The starting design is an 80-residue minibinder that lays its second helix across the helices of its target, an AmiR/NasT family two-component response regulator from Streptomonospora nanhaiensis.

Target sequence: MAIAAAQRVATLRAGYETRQEIGEAVGIIMERRRLTSDQAFALLRTASNNTNTKLREVARSVALTGELPDV

Starting binder: PSKPEKAVKAILDLFRAVPDPRFDSLEDKIGTAQFLALMVFDKMGITKEEIKEAAKILKGEQDTIEGRVAFQVVDALAAQ

This is the structural model for those sequences.
Amino acid sequence: MAIAAAQRVATLRAGYETRQEIGEAVGIIMERRRLTSDQAFALLRTASNNTNTKLREVARSVALTGELPDV
Amino acid sequence: PSKPEKAVKAILDLFRAVPDPRFDSLEDKIGTAQFLALMVFDKMGITKEEIKEAAKILKGEQDTIEGRVAFQVVDALAAQ
């Protein structure tokens, strides 16, 4: 196995949990607010910036509580 | 612009849309870029060949951390 192939696998693995958490939050927002995926993501980024909170943490809060950010 | 060029622009625009990536760890940036790339590729109907082209375009965007992370992610996706 080439070093480049191992590094590519490691890259995707390193981001996997964060990708999943963002996707869950985006899905909840899309359904609740009837938004497209890119609009839902923009809402998450705005909430993250407004509260100085990591994007992953805002997404996790949405997924755990079902509560949408107040933006 | 070609479809891969449009996809790259969309990914980078979304990635840069909220200021200050200082809050995100490298792993969080990777996961965010991964989500954005998959979302954009799905929305645009990007083929495997076009993902490879997107990676080539992103290879030229490595002046910023967002460009470097997006390249690493899309390059890895293209190899799957």
């Amino acid at each position: 196995m080439a070093i480049a192939a191992a590094q590519r696998v490691a890259t995707l693995r390193a981001g996997y949990e964060t990708r999943q958490e963002i996707g869950e939050a985006v899905g909840i927002i899309m359904e609740r607010r009837r938004l497209t995926s890119d609009q839902a993501f923009a809402l998450l980024r705005t909430a993250s910036n407004n509260t100085n909170t990591k994007l992953r943490e805002v997404a996790r809060s949405v997924a755990l509580t079902g509560e949408l950010p107040d933006v | 612009p070609s479809k891969p060029e449009k996809a790259v622009k969309a990914i980078l625009d979304l990635f840069r849309a909220v200021p200050d990536p200082r809050f995100d760890s490298l792993e969080d940036k990777i996961g965010t870029a991964q989500f954005l790339a998959l979302m954009v590729f799905d929305k645009m109907g990007i083929t495997k060949e076009e993902i490879k082209e997107a990676a080539k375009i992103l290879k030229g965007e490595q002046d910023t951390i967002e460009g470097r992370v997006a390249f690493q992610v899309v390059d890895a996706l293209a190899a799957q």

On that helix, Thr32, Phe35 and Leu36 gather around the target's Phe41, while Asp28 and Lys43 form salt bridges with the target's Arg56 and Asp38. The preceding loop reaches the target's Arg45 and Asn49, and the fourth helix covers its Arg8 and Leu12. All structures and binding changes here are computed predictions, unconfirmed by measurement. Each variant mutates the template, meaning the best binder so far.

What does Glu27Arg + Ala76Leu do? The variant is far inferior by the score. Glu27 lay against the target's Ala14, and Ala76 against its Arg8 and Leu12. Both replacements are larger and might crowd these sites, but no reliable pose emerges to show it.

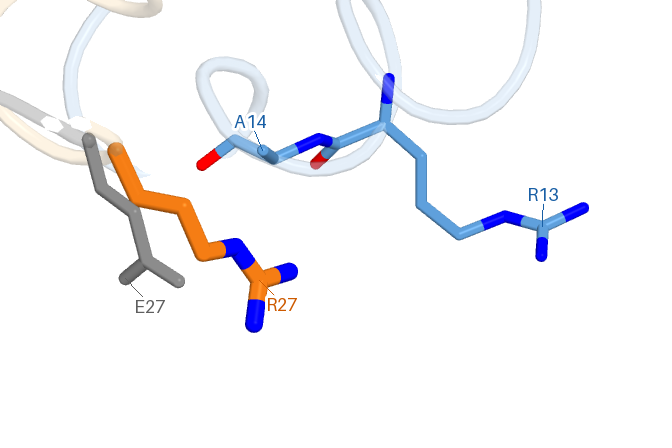
Glu27Arg, overlaid on the earlier pose near the target's Arg13 and Ala14, with the old side chain gray, the new one orange and target residues blue. In every panel, a dashed line is a polar contact in that particular model; the text goes by what most predictions agree on, which may be fewer bonds.

How does Arg22Lys + Lys29Arg fare? The modelled interaction gets stronger, and this becomes the template. Both swaps keep a positive charge, and neither the loop position nor the helix position touches the target steadily, before or after. The binder's Val18 gains contact with the target's Phe41 and Leu55, suggesting an indirect effect.

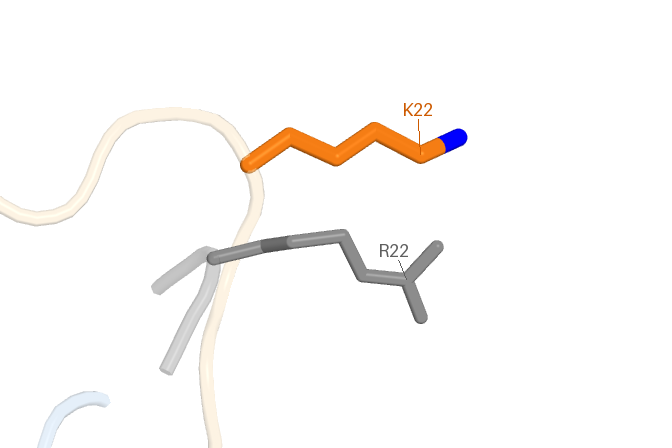
Arg22Lys, with no target residue close enough to draw.

What follows from Lys43Leu + Val73Phe? Predicted binding is much weaker. Leucine cannot keep Lys43's salt bridge to the target's Asp38, and phenylalanine adds bulk where Val73 only grazed the target's Thr11 and Leu12. The pose is too uncertain to blame either.

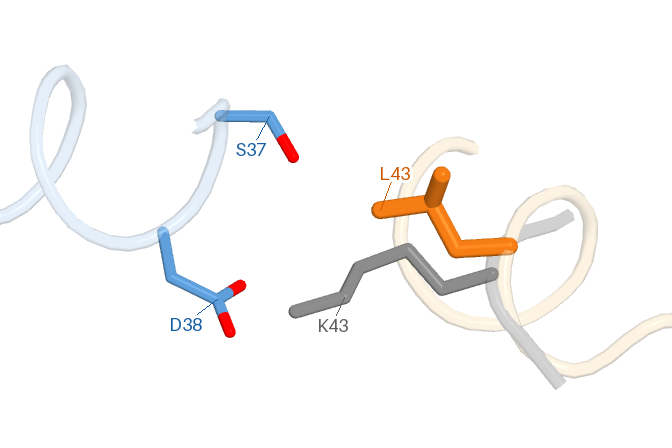
Lys43Leu, overlaid on the earlier pose beside the target's Ser37 and Asp38.

And Pro19Leu + Leu38Asn? This pair is inferior by the score. Leucine loses the loop contact that Pro19 made with the target's Asn49, while Asn38, like Leu38, only brushes the target's Arg19. The binder's Thr32 and Leu77 also lose hydrophobic contacts, so the whole fit may have loosened.

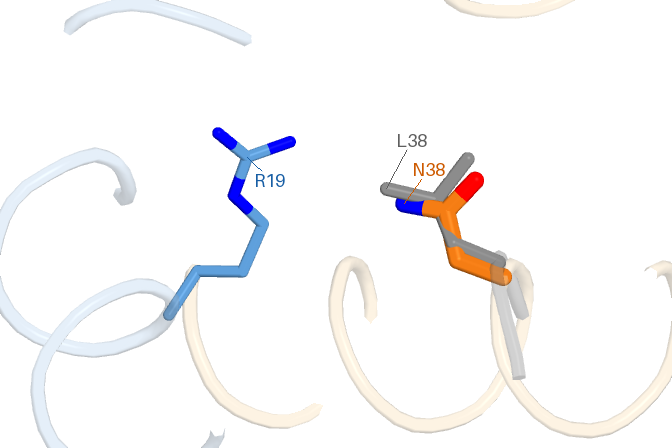
Leu38Asn beside the target's Arg19.

What happens with Glu27Thr + Gly31Trp? The modelled interaction weakens greatly, and no dependable pose is found. Glu27 touched the target's Ala14, and Gly31 sat just off its Gly15, Thr18 and Arg19. Tryptophan probably cannot fit where the helices approach so closely.

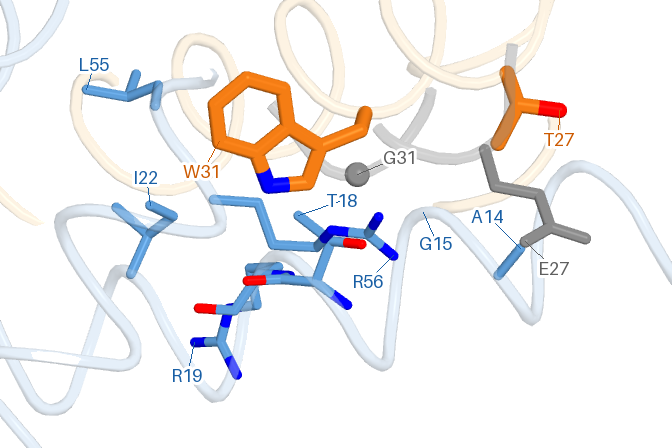
Gly31Trp and Glu27Thr among the target's Ala14, Gly15, Thr18, Arg19, Ile22, Leu55 and Arg56.

Where does Phe23Asp + Met39Arg lead? By the score, it is far inferior. Met39 rested on the target's Ser37 and Asp38; arginine hydrogen-bonds to Ser37 but leaves Asp38, and the binder's Thr32 leaves the target's Ile22. Position 23 skims the target's Lys54 either way, though losing its aromatic ring might unsettle the loop.

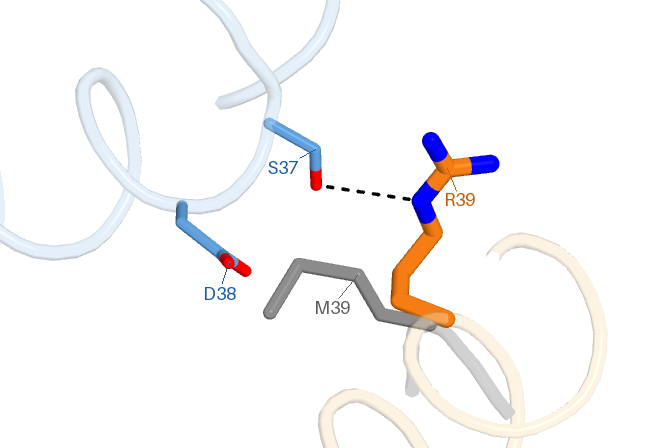
Met39Arg with the target's Ser37 and Asp38.

How about Gln34Lys + Leu38Val? Computed binding falls sharply, leaving no trustworthy pose. Gln34 lay against the target's Leu12 and Arg19, with Leu38 at that arginine's edge. Lysine may be repelled there, and valine is less suited to a helix than leucine.

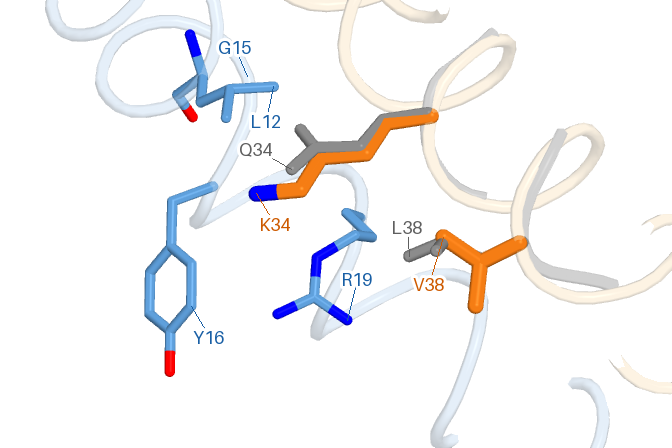
Gln34Lys and Leu38Val, overlaid on the earlier pose near the target's Leu12, Gly15, Tyr16 and Arg19.

What comes of Thr32Phe + Ala76Asp? The modelled interaction gets much weaker. Position 32 keeps the target's Phe41 but trades Ile22 for Arg45 and Leu55, while position 76 keeps the target's Leu12 and loses Arg8. The binder's Ala17, Val18 and Asp28 each lose a contact too. Despite new contacts at its Leu26 and Ile30, the ring may wedge the binder out of place.

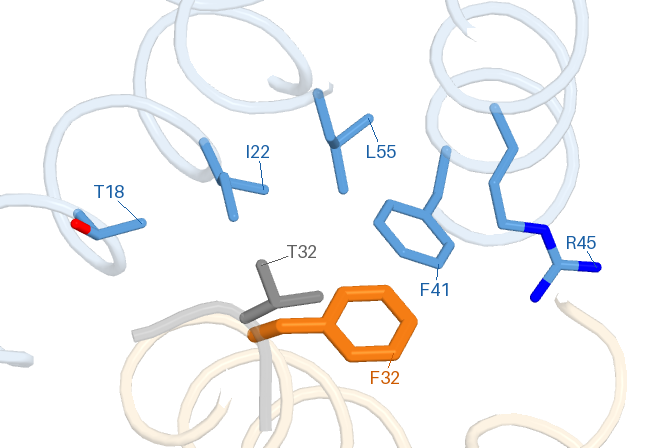
Thr32Phe among the target's Thr18, Ile22, Phe41, Arg45 and Leu55.

What is the effect of Pro21Ser + Gly45Lys? The variant is superior by the score and takes over as the template. Pro21 hardly reached the target's Lys54, whereas Ser21 makes a backbone hydrogen bond to it, perhaps because the loop is freer to adjust. The binder's position 45, in another loop, has no steady target contact in either form, but its share cannot be separated.

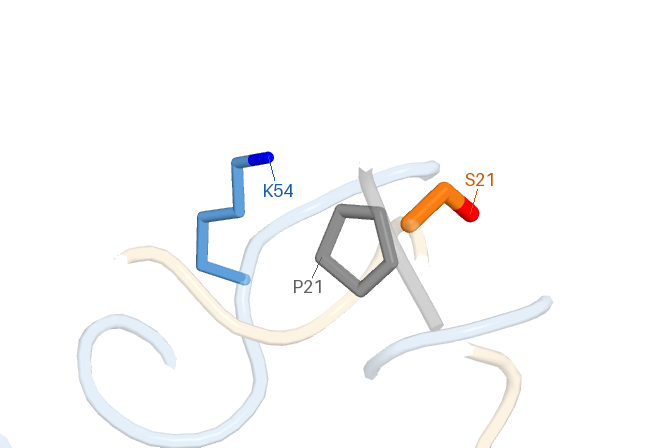
Pro21Ser beside the target's Lys54.

How does Lys22Pro + Leu36Ile compare? Predicted binding weakens. In the current template, Lys22 touches the target's Ser48, hydrogen-bonds to Asn52 and pairs backbone to backbone with Leu55. Proline, which lacks a backbone NH, loses all of this, and Ser21's bond goes too. Ile36 still meets the target's Phe41 as leucine did, so the loop is the likelier cause.

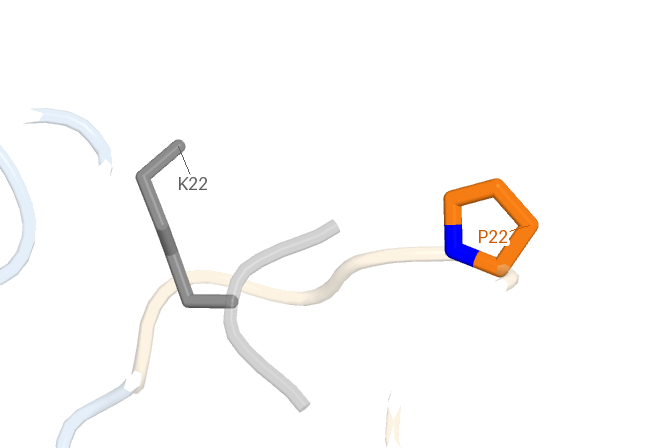
Lys22Pro, with the old binder overlaid on the new pose and no target residue close enough to draw.

What does Leu14Met + Lys43Gln bring? The score is about level, so the template stays. Gln43 replaces the salt bridge with hydrogen bonds to the target's Ser37 and Asp38, suggesting that a neutral polar group can serve here. Met14, on the first helix, remains marginal to the interface.

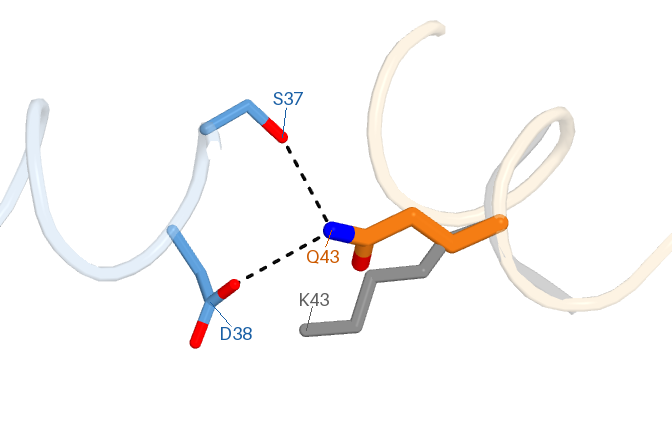
Lys43Gln with the target's Ser37 and Asp38.

And Lys22Asn + Leu38Pro? The modelled interaction gets weaker. Asn22 keeps the backbone bond to the target's Leu55, but hydrogen-bonds to Ser48 and Asn49 in place of Asn52. Pro38 loses the faint touch on the target's Arg19 and may distort the second helix. The binder's Leu77 and Gln80 also leave the target's Leu12.

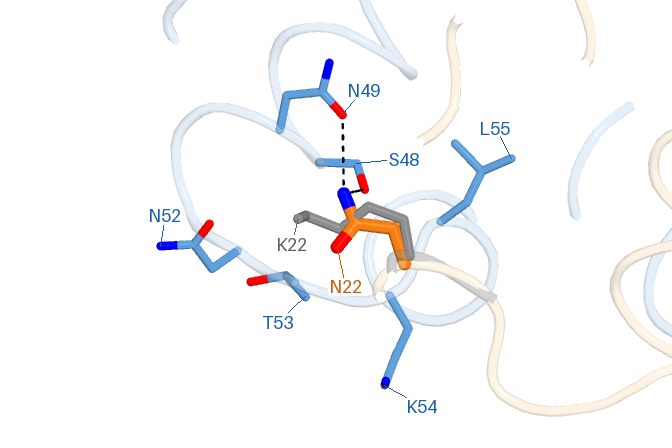
Lys22Asn near the target's Ser48, Asn49, Asn52, Thr53, Lys54 and Leu55.

What happens with Asp24Asn + Gln34Gly? Computed binding is essentially unchanged, and neither mutation is kept. Asn24 stays against the target's Lys54 without placing a like charge near Glu57. Gly34 gives up most of glutamine's contact with the target's Leu12 and Arg19, while the binder's Leu38 settles against Arg19. Gains and losses may cancel.

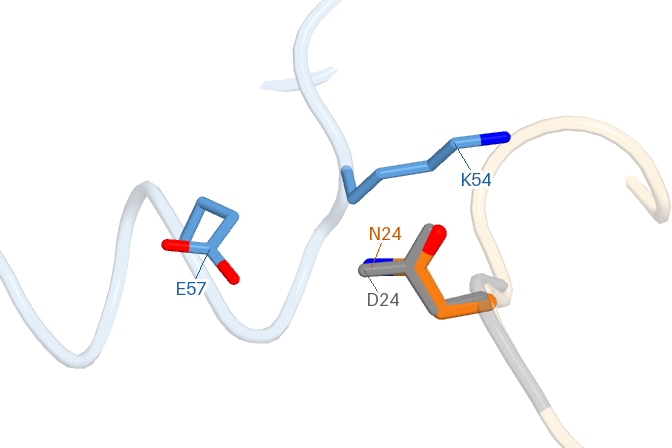
Asp24Asn with the target's Lys54 and Glu57.

How does Gly31Val + Gln34Met turn out? It is far inferior by the score, with no credible pose. Methionine removes the polar tip Gln34 held near the target's Arg19, but glycine was tolerated there. Crowding at position 31 seems likelier, as with tryptophan, though neither replacement of Gly31 was tried alone.

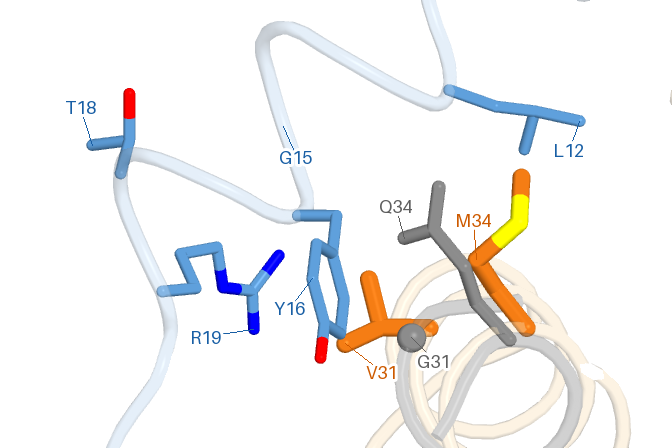
Gln34Met and Gly31Val near the target's Leu12, Gly15, Tyr16, Thr18 and Arg19.

What about Lys22Met + Leu36Asp? The modelled interaction becomes far weaker. Met22 keeps lysine's contacts apart from the hydrogen bond to the target's Asn52. Asp36 still touches the target's Phe41, but the binder's Val18 and Thr32 lose it. A charge in this hydrophobic cluster is a plausible cause.

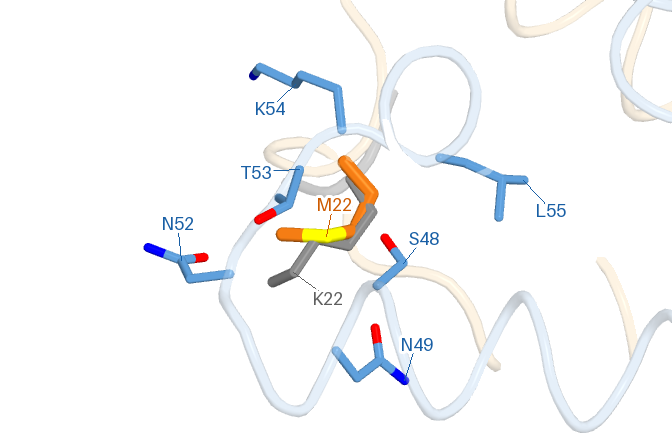
Lys22Met near the target's Ser48, Asn49, Asn52, Thr53, Lys54 and Leu55.

What does Phe15Leu + Lys59Gly do? The score hardly moves, and the template is retained. These positions, on the first and third helices, have no steady target contact before or after.

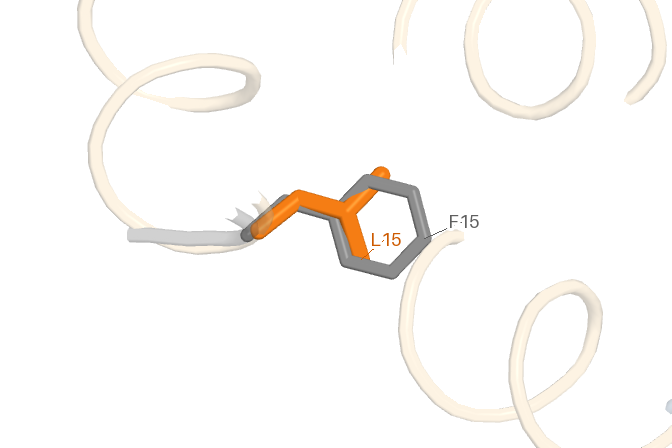
Phe15Leu, with no target residue near enough to show.

And Phe15Leu + Ala54Ile? Predicted binding stays much the same, as does the template. The binder's position 54, on the third helix, is off the interface like position 15, which may explain the tolerance.

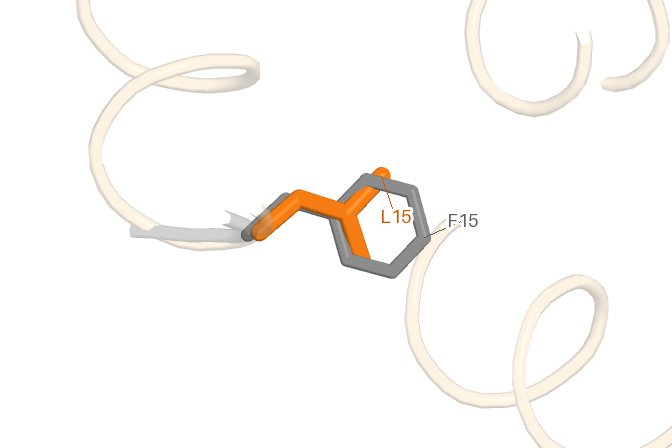
Phe15Leu in this variant, again with no target residue within drawing range.

Where does Leu36Ala + Asp75Gln lead? The variant is inferior by the score. Alanine no longer reaches the target's Phe41, and glutamine reduces the salt bridge with the target's Arg8 to a glancing touch. Either loss could be responsible.

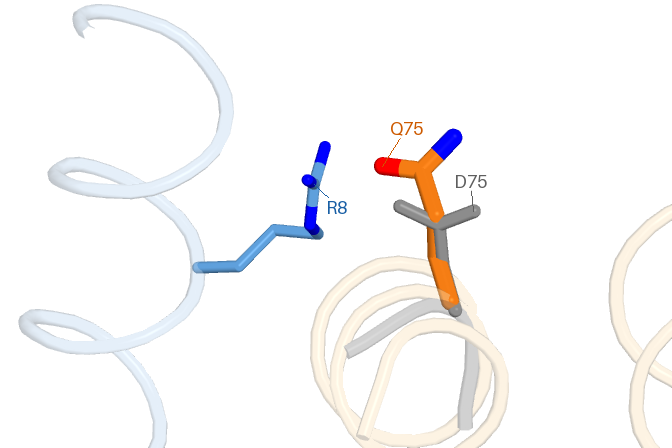
Asp75Gln beside the target's Arg8.

What comes of Leu14Ser + Gly60Glu? The modelled interaction holds roughly steady, and the template is unchanged. Serine, like leucine, only skims the target's Phe41, and position 60 on the third helix stays clear of the target.

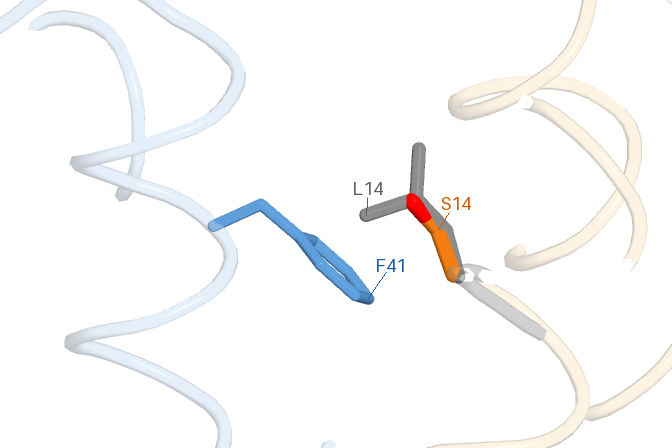
Leu14Ser near the target's Phe41.

The best design overall carries Pro21Ser + Arg22Lys + Lys29Arg + Gly45Lys. It is far superior to the start by the score, and its predicted interface is confident.

Final binder: PSKPEKAVKAILDLFRAVPDSKFDSLEDRIGTAQFLALMVFDKMKITKEEIKEAAKILKGEQDTIEGRVAFQVVDALAAQ

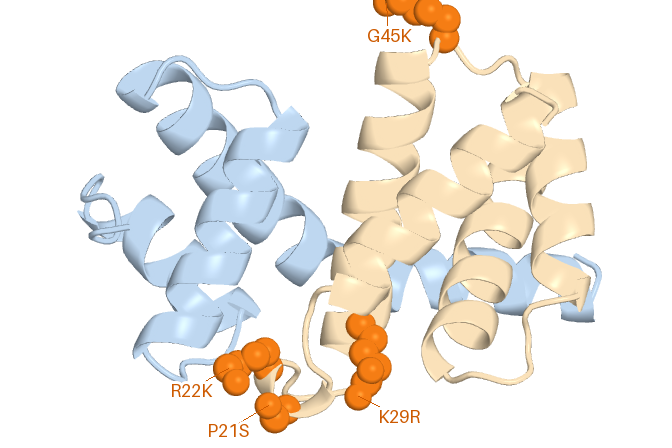
The final complex, with the target pale blue, the binder pale orange and side chains that differ from the start as orange spheres.

The predictions favor a hydrophobic center, with the binder's Val18, Thr32, Phe35 and Leu36 around the target's Phe41, and Phe35 also covering Ile22, Gly23 and Val26. They favor small residues where the fit appears tight, at the binder's Gly31, Thr32 and Ala76. At the rim, they favor acidic Asp28 and Asp75 facing the target's Arg56 and Arg8, and lysine or glutamine at position 43 facing its Asp38. In the loop, they favor Pro19 against the target's Asn49, with Ser21 and Lys22 making backbone bonds to its Lys54 and Leu55. Since mutations came in pairs, the cautions are inferences: avoid bulk at the tight positions, a charged or very short side chain at 36, and proline at 22 or 38.